# A two-helix minibinder against a HigA family antidote protein

The binder covered a largely helical surface of a HigA family addiction module antidote protein from Bacteroidota, where nonpolar side chains lay among acidic ones. All structures and binding outcomes here were computed, not measured.

Target sequence: MHPSKILKEEFVEPLEITAYKLSKETFIPKCRVREILKGNRRITADRALRLSKFFGTSAKFCRELQEDYDLEEEKTSKSSEFESIKQANCNV

Starting binder, 66 residues: QNNLSSNQKMAILHKQFSTKYTILRNEAKELVKKTGSKEAKKQLKEYDRLAKFYAKRAEMYIKKAQ

The binder's first helix lay across target Ile6, Phe11, Thr57 and Phe61, reaching Glu64 and Asp68. Its second ran past target Met1, Glu10, Pro14 and Leu15.

## Around target Ile6 and Leu65

The N3H+M10L variant was predicted to bind more tightly than the starting design. Binder Met10 had packed against target Ile6 and Phe61; leucine touched Met1, Ile6 and Leu65, while binder Lys9 gained contacts with target Leu65 and Asp68. Position 3 made no steady contact either way, so a better nonpolar fit at 10 was the likelier explanation. Both substitutions were kept.

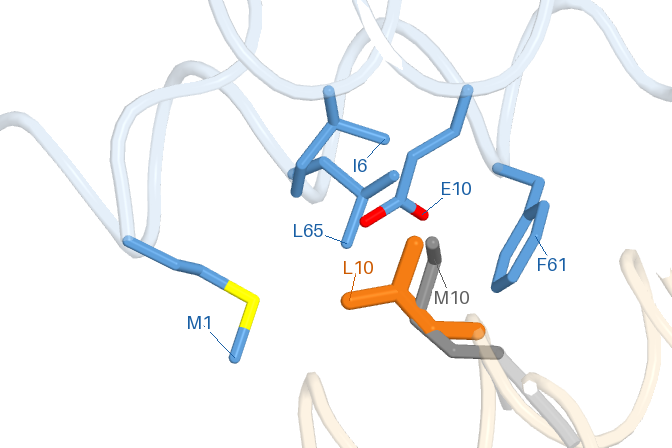
M10L beside target Met1, Ile6, Phe61 and Leu65, with the old side chain gray, the new one orange and target residues blue. In every panel, a dashed line is a polar contact in that particular model; a bond that most other predictions lack is treated as absent in the text.

L10E+Y54R gave a far weaker predicted binder than the best design so far, with no reliable placement on the target. Glutamate replaced a leucine in nonpolar surroundings, and arginine replaced a tyrosine that had hydrogen-bonded to the backbone of target Glu10 and packed against Phe11. Either new charge could have been responsible.

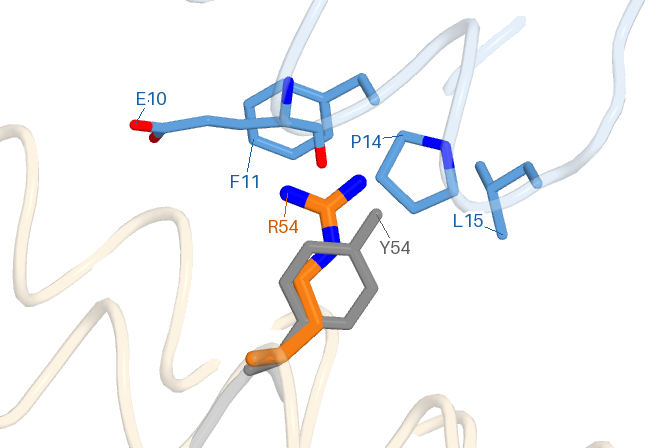
Y54R laid onto the earlier design's pose, near target Glu10, Phe11, Pro14 and Leu15.

The expected effect of K9S+L10D on affinity was severely detrimental. Again no convincing complex emerged. Serine was too short and uncharged to replace binder Lys9's salt bridges to target Glu64 and Asp68, and aspartate probably suited the greasy surroundings of position 10 poorly.

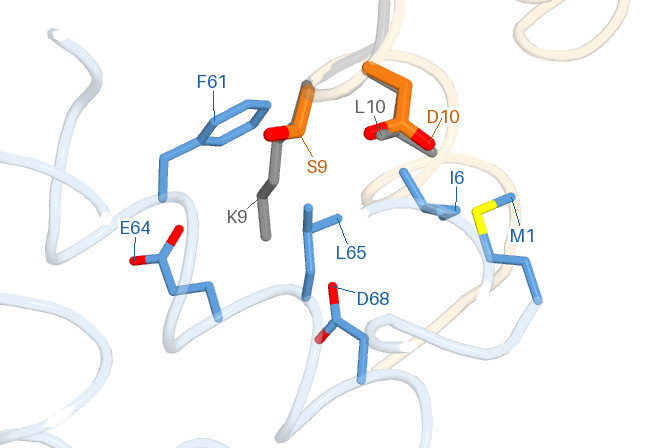
K9S+L10D laid onto the earlier design's pose, near target Ile6, Phe61, Glu64, Leu65 and Asp68.

## Target Phe11, Phe61 and the acidic rim

For L13V+H14F, the prediction was better binding. Binder Leu13 had touched target Phe11, Thr57 and Phe61, whereas valine touched only Phe61. At binder position 14, phenylalanine traded histidine's hydrogen bond to target Glu10 for packing against Glu10 and Phe11, plausibly covering that surface better. Elsewhere, binder Leu10 reached target Phe61, Arg49 paired with target Glu16, and Lys9 lost its packing contacts. The pair was carried forward.

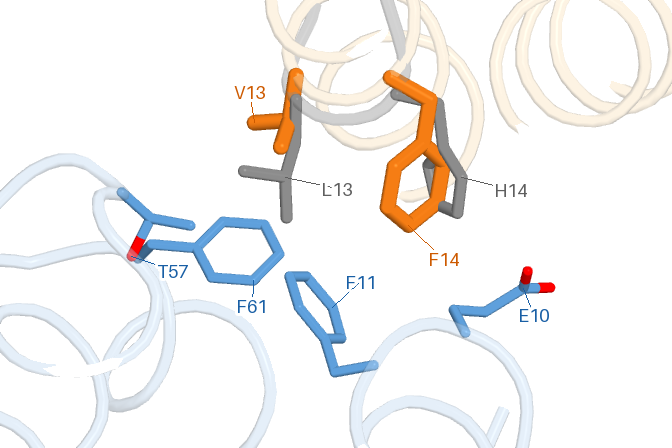
L13V+H14F beside target Glu10, Phe11, Thr57 and Phe61.

With N2P+S6T+K56R+R57Q in the binder, predicted affinity rose. Binder Thr6 preserved serine's hydrogen bond to target Asp68, and Gln57 exchanged arginine's salt bridge with target Glu10 for a hydrogen bond and packing. Positions 2 and 56 made no steady contact. No single substitution could be credited, and all four joined the best design so far.

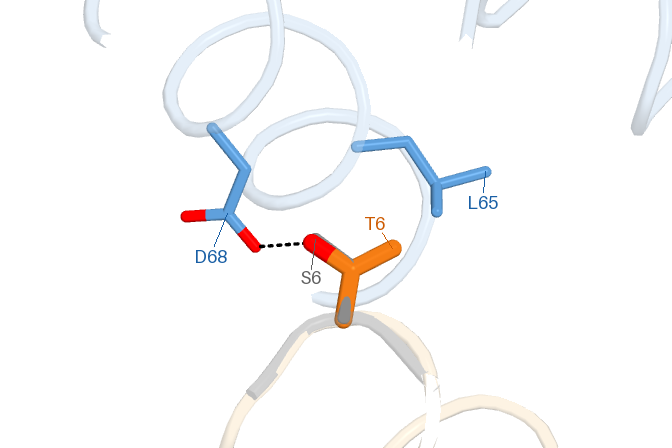
S6T beside target Leu65 and Asp68.

The modeled complex suggested that F17W+Y54F greatly loosened binding. Tryptophan retained binder Phe17's contacts with target Phe11 and Thr57 and added Leu15 and Phe55. Binder Phe54, lacking the hydroxyl, lost the bond to the target Glu10 backbone and only grazed the surface. Extra contacts evidently did not guarantee a better fit.

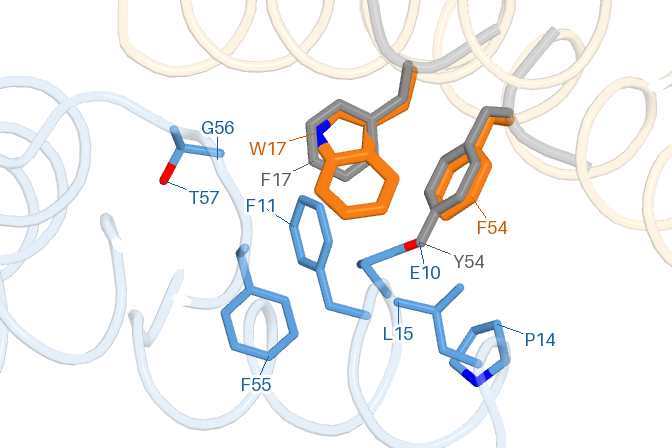
F17W+Y54F beside target Glu10, Phe11, Leu15, Phe55 and Thr57.

## Target Glu10 and the neighboring aromatic patch

The Y61D+K64V variant was predicted to bind far less tightly, and could not be placed with confidence. Binder Tyr61 had hydrogen-bonded to target Glu10, whereas Lys64 had only brushed target Met1. Aspartate removed that donor and probably brought like charges together.

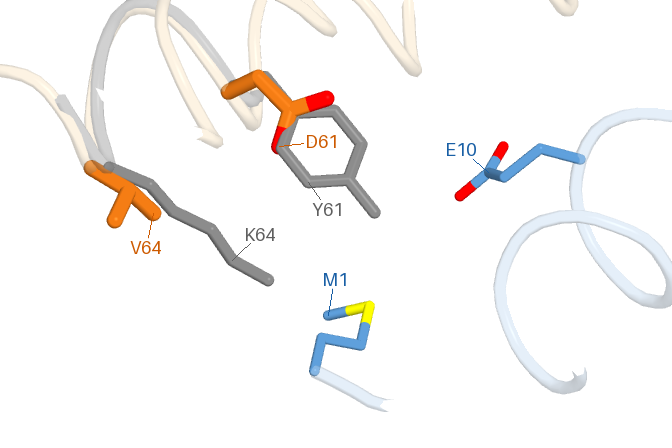
Y61D+K64V laid onto the earlier design's pose, near target Met1 and Glu10.

V13L+K34E made a weaker predicted binder than the best design so far. Leucine regained target Thr57 alongside Phe61, and binder position 34 stayed away from the interface. The contacts did not explain the decline: position 13 may have preferred a compact side chain, or the distant charge reversal may have mattered.

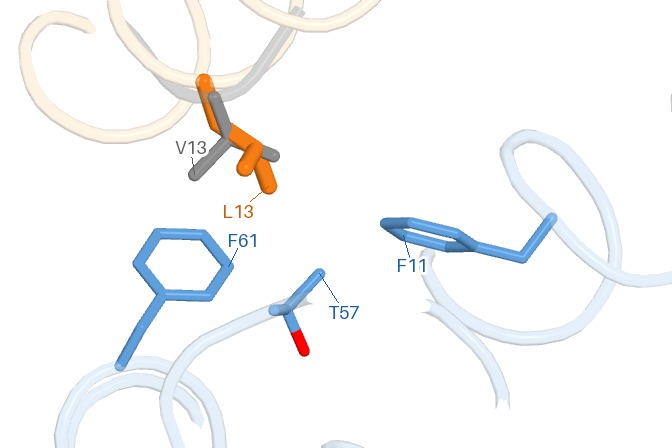
V13L beside target Phe11, Thr57 and Phe61.

F14V+F17N was expected to be very detrimental to affinity, and yielded no dependable complex. Both binder phenylalanines had packed against target Phe11. A small valine and a polar asparagine presumably left much of that nonpolar surface uncovered.

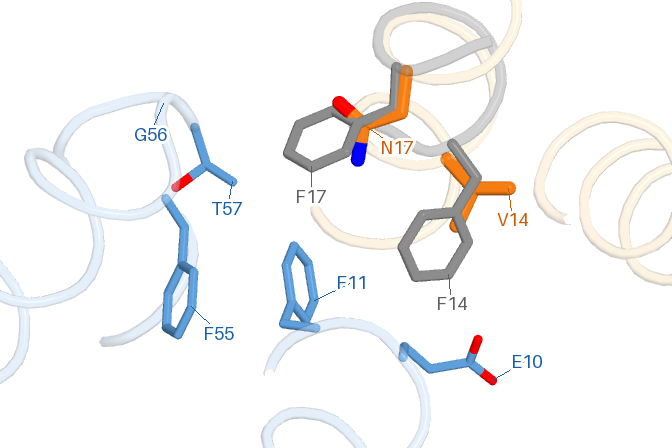
F14V+F17N laid onto the earlier design's pose, near target Glu10, Phe11, Phe55 and Thr57.

## Polar contacts to target Glu64, Asp68 and Glu10

The computed verdict on K9F+Y61I was much worse binding, with the binder's position uncertain. Phenylalanine could not replace binder Lys9's salt bridges to target Glu64 and Asp68, nor could isoleucine hydrogen-bond to target Glu10. Both helices had given up a polar anchor at once.

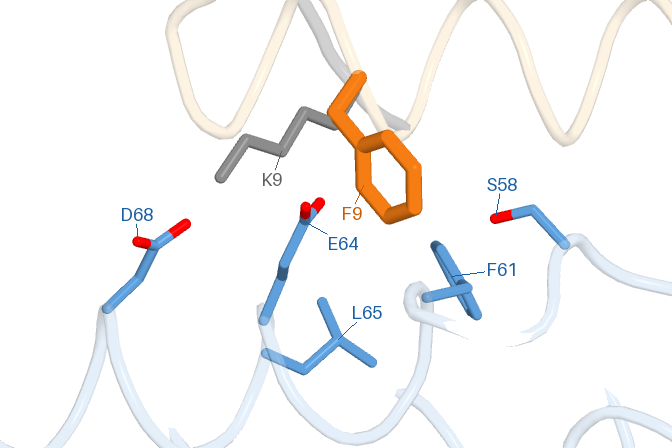
K9F laid onto the earlier design's pose, near target Phe61, Glu64, Leu65 and Asp68.

Putting K9Y+F17Y into the binder made predicted affinity fall steeply. Binder Tyr9 packed against target Phe61 in place of the two salt bridges. Tyr17 kept target Phe11, lost Thr57 and hydrogen-bonded to the Phe55 backbone. The new contacts apparently failed to compensate, though the cost could not be divided between the substitutions.

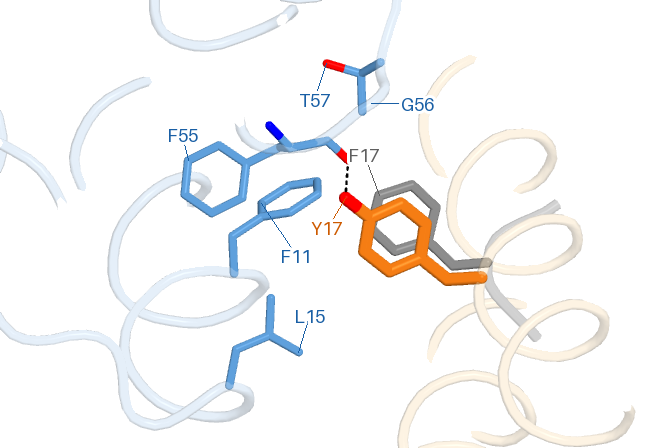
F17Y beside target Phe11, Leu15, Phe55 and Thr57.

In the model, Y54F+M60W loosened binding. Binder Phe54 again lacked the bond to the target Glu10 backbone, this time packing against Leu15. Met60 had scarcely touched the target, and tryptophan made no steady contact. This pointed to a useful hydroxyl at 54, and hinted that Trp17 had added to the larger drop with F17W+Y54F.

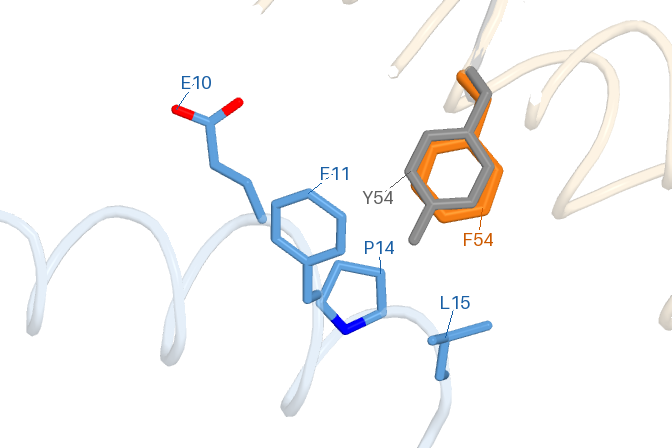
Y54F beside target Glu10, Phe11, Pro14 and Leu15.

## From target Pro14 across to Phe61

The K9Y+F17V+R49N+L50W variant was predicted to bind far more weakly, without a trustworthy binding mode. It removed the binder's Lys9 salt bridges and Phe17 ring, along with Arg49, which had bonded to target Glu16 and the Pro14 backbone. It also put a bulky tryptophan where binder Leu50 had met target Pro14 and Leu15. Too much changed to single out a cause.

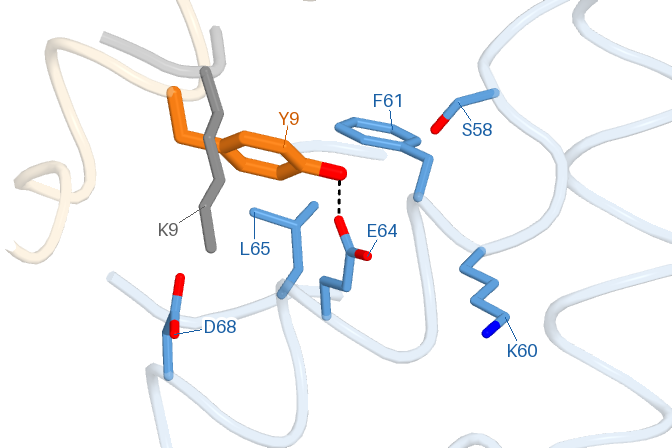
K9Y beside target Phe61, Glu64, Leu65 and Asp68.

F14V+F53M+Q57H+Y61L produced a much weaker binder in the prediction. Binder Met53 still packed against target Pro14, and His57 still hydrogen-bonded to target Glu10. However, binder Val14 lost Phe11 and hardly reached Glu10, while Leu61 made no steady contact. Those two losses seemed the likeliest causes.

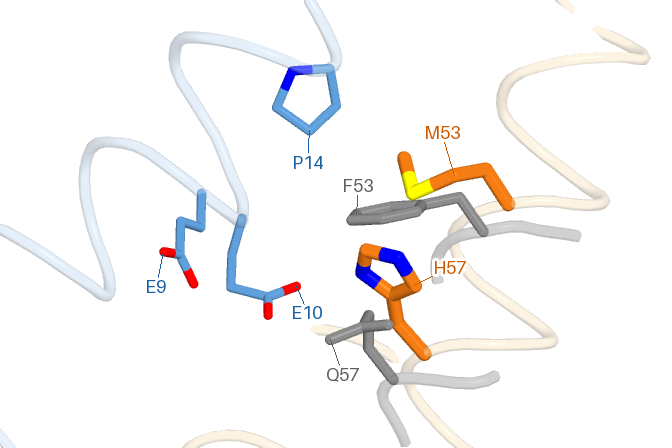
F53M+Q57H beside target Glu9, Glu10 and Pro14.

The computed effect of F14L+Y61I was strongly detrimental, leaving no credible complex. Leucine kept binder position 14 nonpolar but lacked the flat ring that had covered target Glu10 and Phe11. Isoleucine again removed the Tyr61 hydrogen bond, so leucine's own effect remained unresolved.

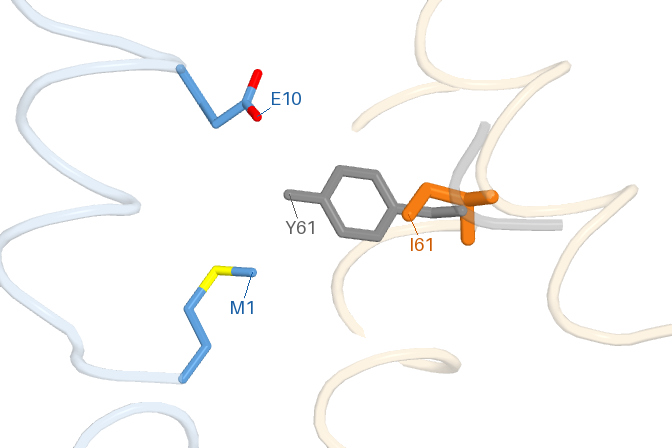
Y61I laid onto the earlier design's pose, near target Met1 and Glu10.

V13M+Q57R came out worse for predicted binding. Methionine reached target Phe11 and Thr57 as well as Phe61, and arginine restored the salt bridge to target Glu10, but binder Lys9 lost its bridge to Asp68. As with leucine, a longer side chain at 13 made more contacts without benefit, perhaps by shifting the helix.

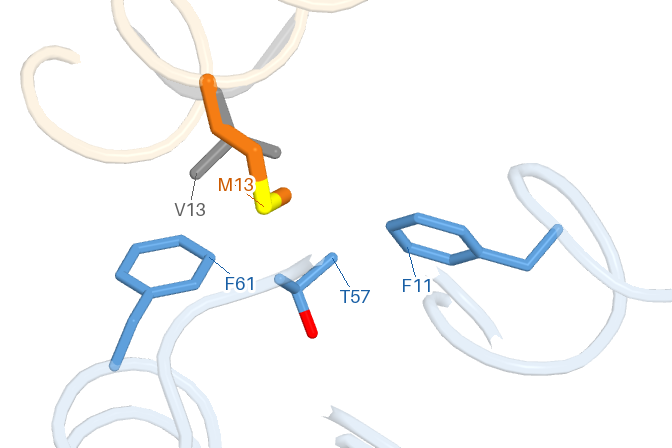
V13M beside target Phe11, Thr57 and Phe61.

## What this target wants from a binder

The best design overall carried N2P+N3H+S6T+M10L+L13V+H14F+K56R+R57Q. It had a confidently modeled interface and was predicted to bind far better than the start.

Final sequence: QPHLSTNQKLAIVFKQFSTKYTILRNEAKELVKKTGSKEAKKQLKEYDRLAKFYARQAEMYIKKAQ

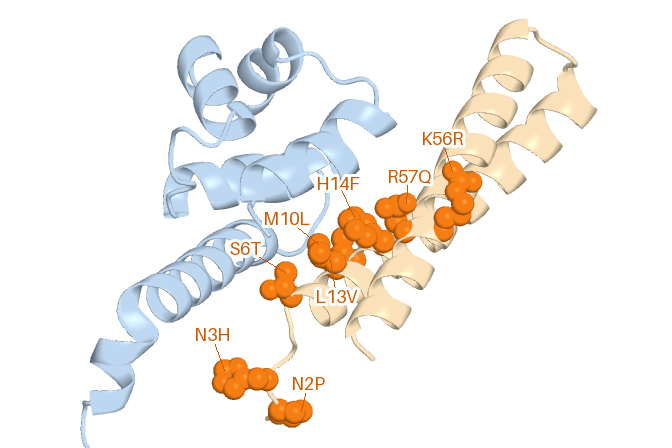
The final complex, with the target pale blue, the binder pale orange and side chains differing from the start as orange spheres.

The predictions favored a nonpolar center on the binder's first helix: leucine at 10 against target Ile6 and Phe61, a compact valine at 13, and phenylalanines at 14 and 17 over target Phe11. Beside it, they favored binder Lys9 for target Glu64 and Asp68, with a small hydroxyl side chain at 6.

On the second helix, they favored hydrogen-bond donors around target Glu10: Tyr54 for its backbone, together with Gln57 and Tyr61. Binder Arg49, Leu50 and Phe53 covered the target's Pro14 region, though their importance was less well tested.

Substitutions always came in groups, so each preference remained an inference. The predictions argued against acids at binder positions 10 and 61, removing the charge at 9, shrinking the rings at 14 and 17, losing the tyrosine hydroxyls at 54 and 61, and adding bulk at 13 or 17 merely to gain contacts.